# Mutating a minibinder against an Arthrobacter helicase associated domain-containing protein

The target is a helicase associated domain-containing protein from Arthrobacter.

Target sequence: MTGVLTHDVPGQDTTSEGEWGPATSREEWLLMYQRGLSLRQISRLCRVKYEKVRLHIRTRERHDPTLAGRRLLLHDQPALPPKDWQQSPARPSWDDRYTELQELMERVGRFPQQLSEDMAERRLYKWVRWQRTRHLHGRLTEDQTARLDRLGNWQGATLGDRETHWRTIHAQLLEFIADTGRMPHRETPDATALEATLDVWIQTQRAKARAGKLTPIRRETLDQTIPGWNTRASLRSG

Starting binder: DDDDEEMYRETRRGFRGQLRKLIRAVRRGRLTPEQARAVARYLIRELVRVGVTLRIIAFLIRAYRAFRRVLRRIARR

Co-folded model of the target and the binder:
């Protein structure tokens, strides 16, 4: 009993190297917790004091306010498939699309690509993207997820993708406008670092539009989601 | 086409369901309104990252506005 309390703080003294035990890290504790394991389960599996796990997880939750809510959403039961999904006989089944994907991957040795010259491959690219969104909403069954996992990294990160980065900032701007009812201005009293960043970003898009360097897809995106985003500069020049 | 329309409906339903769960969590004291807003923004960013259509993005923002209004009413209670 007393030995447990005195051994719970090895990292405060000369045993700091023991804090990096080979079996687990603090990041692994977080991943386990986010997957639904309890603090007690993590403590037992990793052979770490409960309070050390709890303190770390609570510290992470203070720094990332999404963690508690994301865990809560994970534990809710997924909705049943919608009625129209089950009653769409002309649409290929999930199994049919999975078989098509499997056959493509056997032929080419990779997941389908968006820019393929093969229309069937482009269709499968969209279908895999759709499975990623279904996964985010908890709409894939465990069997469907396991089957996709056996094909490889179907959830492959789009992190670092220049287009994904652009779309992320664009979505943040849309969130700001929804939150405030106005465009960002960095000179506004009490402007946050985020507001300043969004102001710079949209000014950059306007400058690129004036220079003919904004891609047609990005221009169309801004036109449709933020009507008038470039109205004064664009209308006056044209 | 049919797949694009089904993806739109499914994503709309899924996202609304998640927002309703967050609202319930706030009403039950399991999350603060700030935590719930942070999760909703996280979900929007993840959906953008996986490449959903502009039509879906427009829906996400409209749903987020409605969600924010509900959270403000709860906070004023």
């Amino acid at each position: 009993m007393t030995g447990v309390l005195t051994h719970d703080v090895p990292g405060q003294d000369t045993t700091s190297e023991g804090e990096w035990g080979p079996a687990t890290s603090r990041e692994e504790w977080l991943l386990m917790y986010q997957r639904g394991l309890s603090l007690r389960q993590i403590s037992r599996l990793c052979r770490v004091k409960y309070e050390k796990v709890r303190l770390h997880i609570r510290t992470r939750e203070r720094h990332d306010p999404t963690l508690a809510g994301r865990r809560l959403l994970l534990h809710d039961q997924p909705a049943l498939p919608p009625k129209d999904w089950q009653q769409s006989p002309a649409r290929p089944s999930w199994d049919d699309r999975y078989t098509e994907l499997q056959e493509l991957m056997e032929r080419v040795g990779r997941f389908p690509q968006q820019l393929s010259e093969d229309m069937a491959e482009r269709r499968l690219y969209k279908w895999v993207r759709w499975q990623r969104t279904r996964h985010l909403h908890g709409r894939l069954t465990e069997d469907q997820t396991a089957r996709l996992d056996r094909l490889g990294n179907w959830q492959g990160a789009t992190l670092g993708d220049r287009e994904t980065h652009w779309r992320t900032i664009h979505a943040q701007l849309l969130e700001f406008i929804a939150d405030t009812g106005r465009m960002p201005h960095r000179e506004t009293p009490d402007a946050t670092a985020l507001e300043a960043t969004l102001d710079v970003w949209i000014q950059t898009q306007r400058a690129k539009a004036r220079a003919g360097k904004l891609t047609p897809i990005r221009r169309e995106t801004l036109d449709q989601t933020i009507p008038g985003w470039n109205t004064r500069a664009s209308l006056r020049s044209g | 086409d049919d797949d694009d329309e089904e993806m739109y409906r499914e994503t709309r339903r899924g996202f609304r369901g998640q927002l309703r769960k967050l609202i319930r969590a706030v009403r039950r004291g399991r999350l603060t309104p700030e935590q719930a807003r942070a999760v909703a923004r996280y979900l929007i960013r993840e959906l953008v990252r996986v490449g959903v259509t502009l039509r879906i993005i427009a829906f996400l923002i409209r749903a987020y506005r409605a969600f924010r209004r509900v959270l403000r009413r709860i906070a004023r209670r």

Every structure and outcome here is a model's prediction, and none comes from an experiment.

## Round 1: R41→Y

On this prediction, R41→Y, in the binder's second helix, would make binding weaker. The arginine lies against the target's E175, while the tyrosine variant cannot be placed on the target with confidence. A flexible, positive side chain probably suits this acidic neighbor better than a rigid, neutral ring does. The starting design remains the running best.

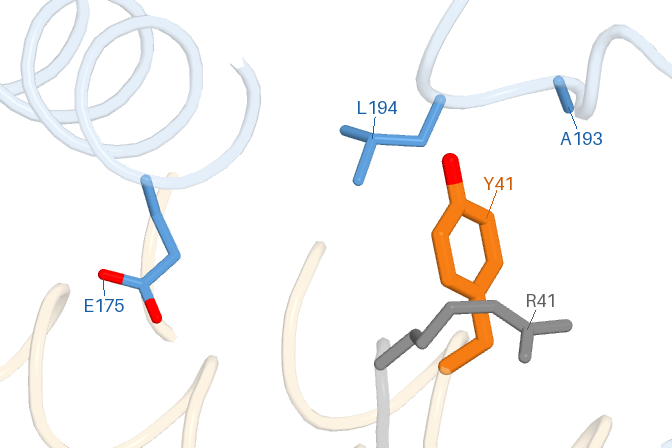
R41→Y near the target's E175, A193 and L194, with the old side chain in gray, the new one in orange and target residues in blue. The close-ups each come from a single predicted structure, whose polar contacts are dashed; only those that persist from model to model count as bonds in the text.

## Round 2: R49→T

Under R49→T, near the end of helix 2, predicted binding is far worse. The arginine only grazes the target's L159, yet the threonine variant has no reliable docking position, so the contacts do not explain the loss. One possibility is that threonine, which branches close to the backbone, supports the helix less well. The mutation is dropped.

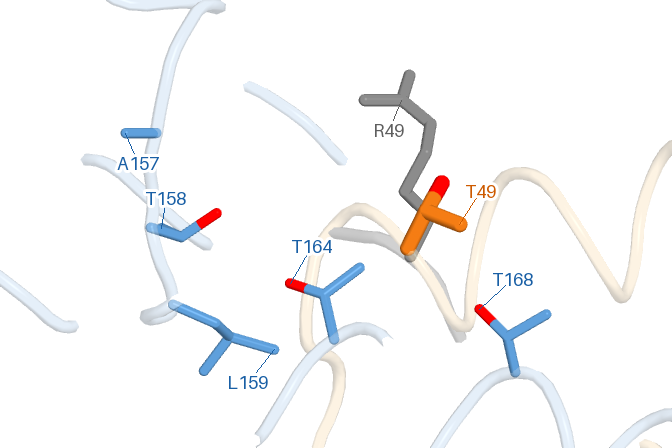
R49→T beside the target's A157, T158, L159, T164 and T168.

## Round 3: Q18→I

The Q18→I variant, altered in helix 1, is severely impaired in its modelled binding. The glutamine rests against the target's L73 and H137, and it hydrogen bonds to H137 and the backbone of L136.

Isoleucine can form neither bond with its side chain, and the model no longer settles on a complex. This spot seems to need a polar group as well as bulk, and Q18 stays.

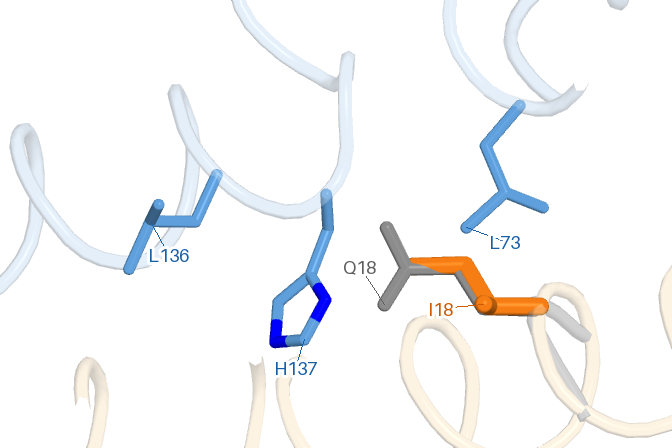
Q18→I, with the variant laid onto the earlier design's pose, beside the target's L73, L136 and H137.

## Round 4: R45→E

Judged against the running best, the R45→E variant's predicted hold on the target is far looser. The binder's R45 reaches from helix 2 to form a salt bridge with the target's E175. Glutamate would put one negative charge opposite another, a likely reason why the variant's placement becomes uncertain. The arginine is kept.

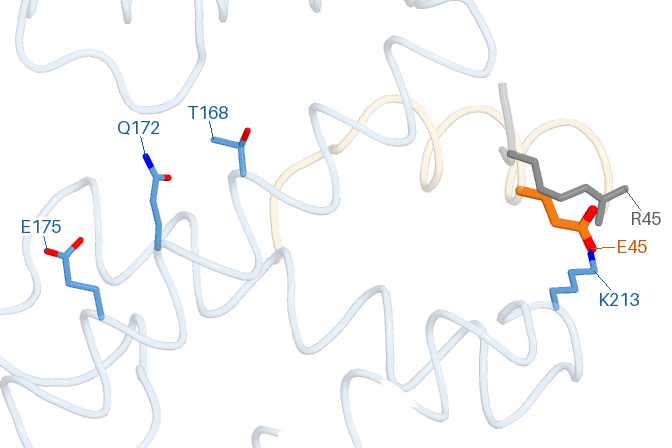
R45→E with the target's T168, Q172, E175 and K213.

## Round 5: L47→V and V50→Y

For L47→V with V50→Y, both in helix 2, the model expects binding to fall sharply. In the running best, L47 nestles against the target's T133, L136 and H137, and V50 meets the target's R132 and L136.

The double mutant yields no trustworthy complex. Valine may be too short to fill the space at 47, or tyrosine too large for position 50, but the round cannot separate the two. Neither is carried forward.

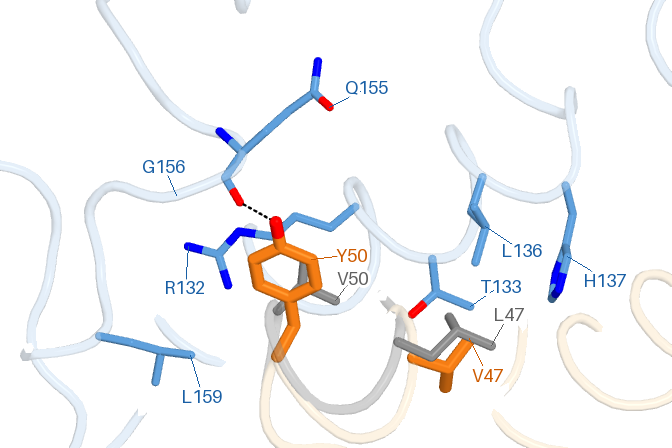
L47→V and V50→Y among target residues including R132, T133, L136 and H137.

## Round 6: G14→W and R49→L

With G14→W in helix 1 and R49→L in helix 2, predicted affinity comes out about flat. Both original residues are at the fringe of contact. The new tryptophan lies against the target's H137 and the leucine against its R167. Meanwhile, the binder's Q18 loses its hydrogen bond to the target's L136 backbone, and the binder's V48 loses touch with R167, so gains and losses may cancel.

At least alongside W14, position 49 does not need arginine. Leucine favors helices, which fits the idea that threonine's shape is the trouble in round 2. The running best is unchanged.

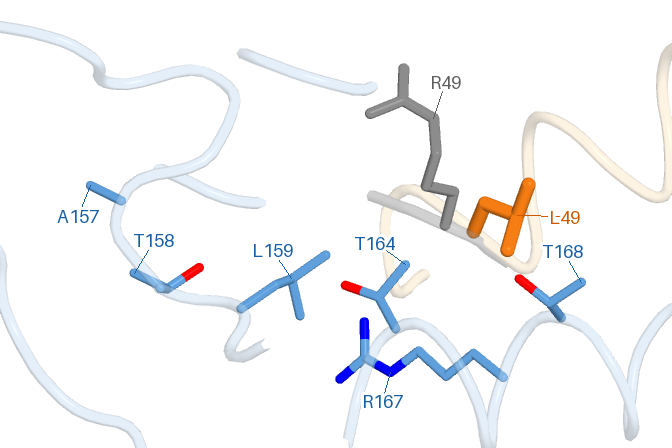
R49→L among target residues including L159, T164, R167 and T168.

## Round 7: R41→M and G51→L

The prediction is that R41→M and G51→L together would make binding much weaker. Methionine removes the positive charge beside the target's E175. The binder's G51, in the loop between helices 2 and 3, uses its backbone to hydrogen bond with the target's R129.

Glycine allows turns that are awkward for other residues, so leucine may distort this loop. There is no dependable structure of the complex to check, and either mutation could be responsible. Both are discarded.

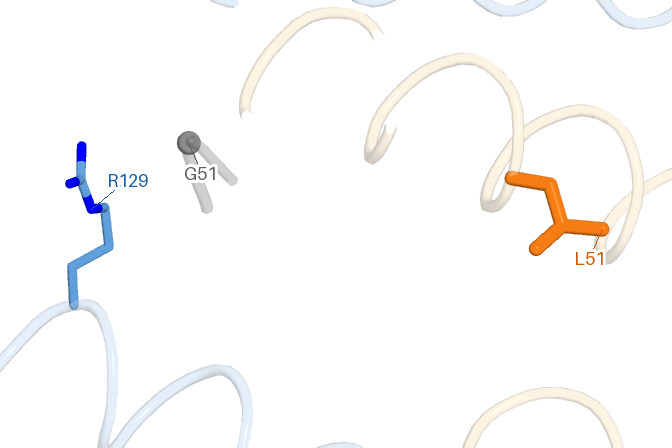
G51→L near the target's R129, with the variant laid onto the earlier design's pose.

## Round 8: L54→G

Under L54→G, at the start of helix 3, computed binding is essentially unaffected. The leucine leans on the target's T221, whereas glycine only skims T221, Q224 and T225. The binder's Q18 also loses its bond to the target's L136 backbone.

Losing a whole side chain at so little cost suggests that L54 contributes little. It also suggests that the L136 bond alone does not account for round 3. The running best keeps its leucine.

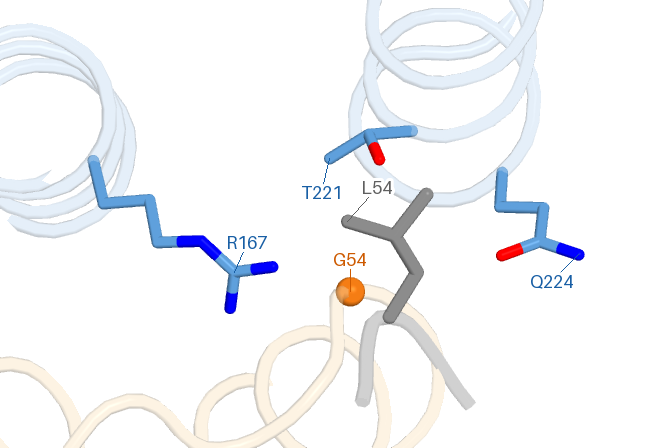
L54→G beside the target's R167, T221 and Q224.

## Round 9: V48→I

The V48→I variant shows improved binding in the model. Both side chains project from helix 2 onto the target's R167, and isoleucine's extra carbon may fit more snugly along the arginine's hydrocarbon stem.

The contacts do not clearly explain the gain. In fact, the binder loses the salt bridge from R45 to the target's E175, along with hydrogen bonds from its V52 backbone to the target's R167 and from its Y64 to the target's D179. V48→I becomes part of the running best.

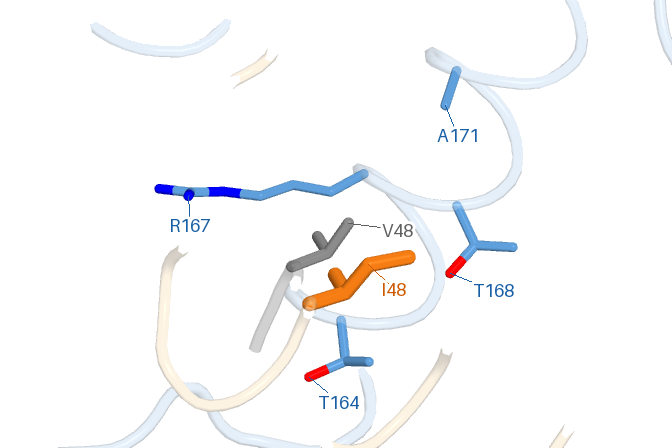
V48→I with the target's T164, R167, T168 and A171.

## Round 10: K21→M

Against the new running best, the K21→M variant's predicted grip is neither noticeably firmer nor looser. In helix 1, the lysine lies along the target's L73, D76 and Q77 and hydrogen bonds to the D76 backbone.

Methionine keeps those neighbors and adds the target's P78, but gives up the hydrogen bond. The binder's V50 also comes into contact with the target's L136. Extra packing may offset the lost polar interaction, and the mutation is not adopted.

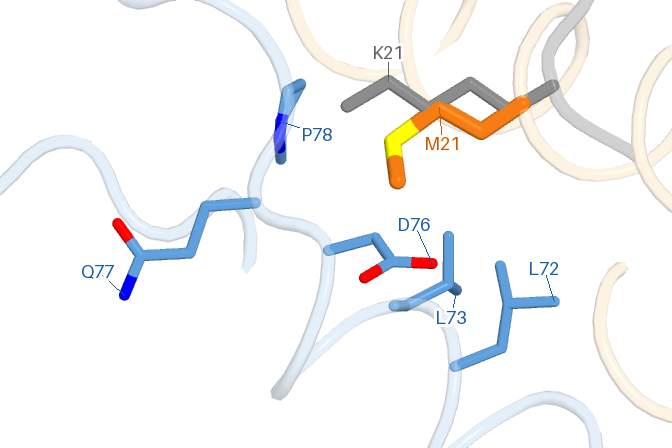
K21→M beside the target's L72, L73, D76, Q77 and P78.

## Round 11: M7→E and K21→R

For M7→E with K21→R, both in helix 1, the model expects binding to rise. The methionine touches the target's R129 and W130. Glutamate stays against W130 and forms a salt bridge with R129, matching that residue's charge. At position 21, arginine's broad tip hydrogen bonds to the target's backbone at both L73 and D76, where lysine bonds only to D76.

Either mutation could drive the gain, which comes even though the binder's G51 loses its bond to R129 and its Y42 parts from the target's T66. Both join V48→I in the running best.

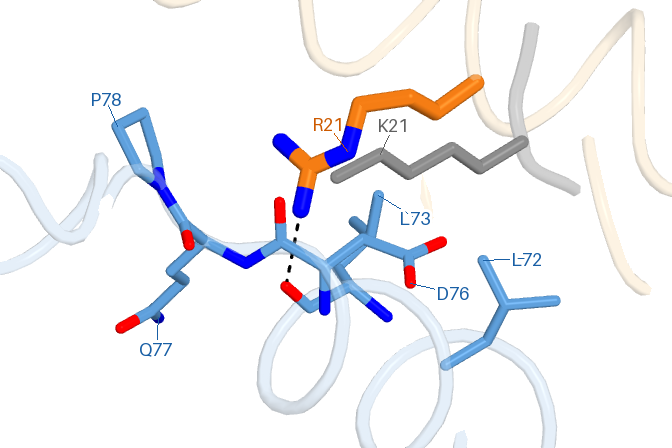
K21→R with the target's L72, L73, D76, Q77 and P78.

## Round 12: R13→A and R41→K

With R13→A and R41→K, predicted affinity goes up. The binder's R13, in helix 1, sits close to the target's R139, and alanine removes that pairing of positive charges. R41 has no stable partner in the running best, but lysine there lies against the target's E175 and forms a salt bridge with its D179.

Nearby, the binder's R45 regains its salt bridge to E175, and its Y64 again hydrogen bonds to D179. Less repulsion at one site and more attraction at the other are both plausible causes, and their shares are unknown. Both mutations are carried forward.

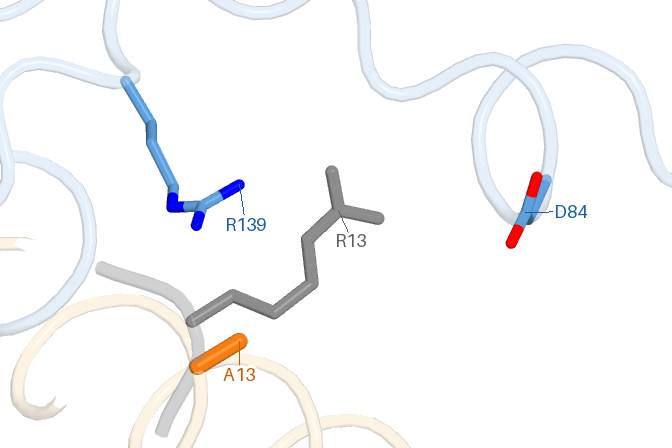
R13→A near the target's D84 and R139.

## Round 13: R30→V and T53→Y

Under the loop mutations R30→V and T53→Y, modelled binding is worse. The binder's R30 rests on the target's L72 and forms a salt bridge with its D76, and valine preserves only the L72 contact. At position 53, tyrosine settles against the target's R129, which threonine hardly reaches.

The lost salt bridge is a natural suspect, though a bulky ring might also strain its loop. The running best takes neither mutation.

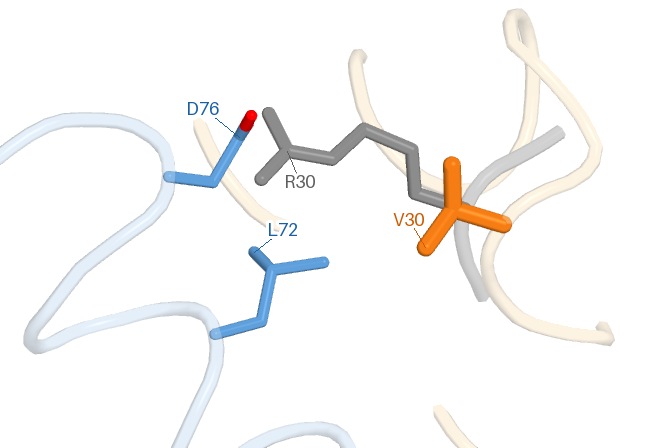
R30→V beside the target's L72 and D76.

## Round 14: L47→Y

The L47→Y variant's predicted binding is improved. Like leucine, tyrosine sits against the target's T133 and L136, but it turns a simple contact with the target's H137 into a hydrogen bond. The binder's Q18 also gains contact with H137.

A ring with a hydroxyl tip seems well suited to this partly greasy, partly polar patch. That fits the possibility that valine is too small in round 5, without proving it. L47→Y enters the running best.

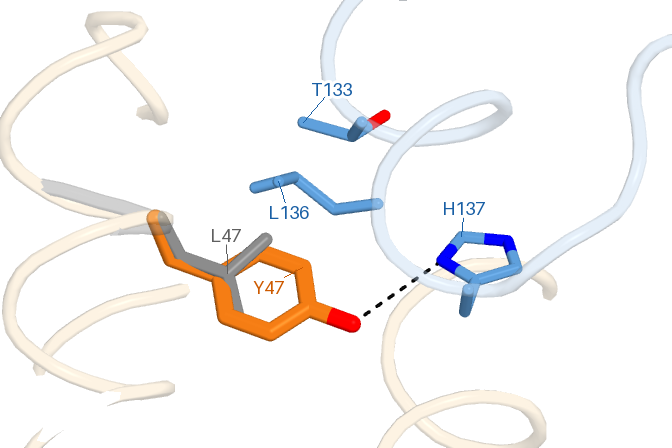
L47→Y with the target's T133, L136 and H137.

## Round 15: Q35→R and A38→S

Compared with the running best, the variant carrying Q35→R and A38→S has a far looser predicted hold. Early in helix 2, Q35 brushes the target's P65 and A68, and the binder's A38 sits against P65. Neither replacement keeps a lasting contact, and the binder docks differently.

Serine may be a poor partner for the nonpolar proline ring, or arginine may bring unwelcome bulk and charge. The effects cannot be separated, and both mutations are rejected.

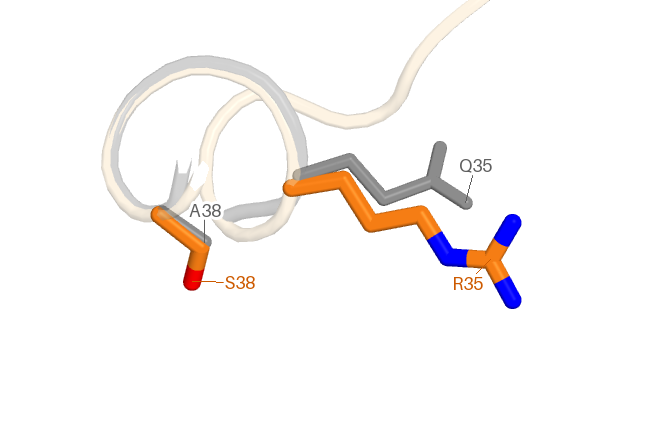
Q35→R and A38→S, with the old binder laid onto the new pose and no target residue close enough to be drawn.

## The overall best design

The best design is the one from round 14, carrying M7→E, R13→A, K21→R, R41→K, L47→Y and V48→I. It is predicted to bind far better than the starting design, and its interface is modelled with confidence.

Final binder: DDDDEEEYRETRAGFRGQLRRLIRAVRRGRLTPEQARAVAKYLIREYIRVGVTLRIIAFLIRAYRAFRRVLRRIARR

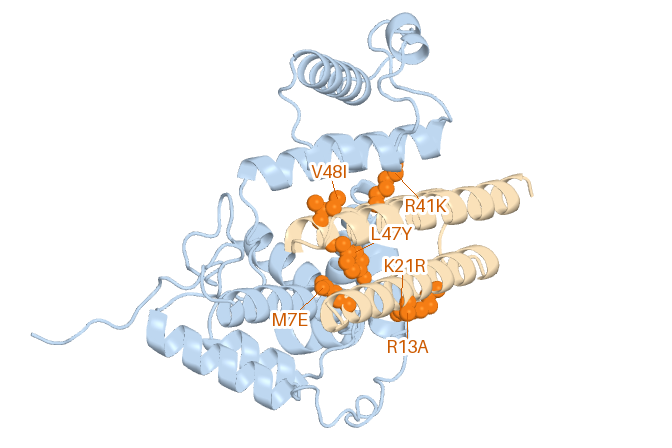
The whole final complex, with the target in pale blue, the binder in pale orange and the side chains that differ from the start as orange spheres.

## What this target wants from a binder

The predictions favor matching charge patch by patch. Early in helix 1, the binder's acidic D3, D4, E7 and E10 pair with the target's R97, K126, R129 and R134, respectively, around its W130. A small, neutral residue at binder position 13 avoids repelling the target's R139. The target's acidic E175 and D179 call for the opposite charge, supplied by the binder's K41, R45 and R68. Around the target's D76, the favored design has arginines at 21 and 30, the first bonding to backbone and the second forming a salt bridge. Several of these preferences rest on paired mutations or on contacts alone.

The clearest single-mutation gains come from tyrosine at binder position 47, against the target's T133, L136 and H137, and isoleucine at 48, against its R167. The binder's Q18, like Y47, appears to earn its place by combining packing with hydrogen bonding. Position 54 seems to matter little.

The predictions disfavor an acid at binder position 45, isoleucine at 18, tyrosine at 41 and threonine at 49, even though that last position hardly meets the target. More tentatively, they favor keeping R30, avoiding a smaller residue at 47, and leaving Q35 and the compact A38, V50 and G51 as they are.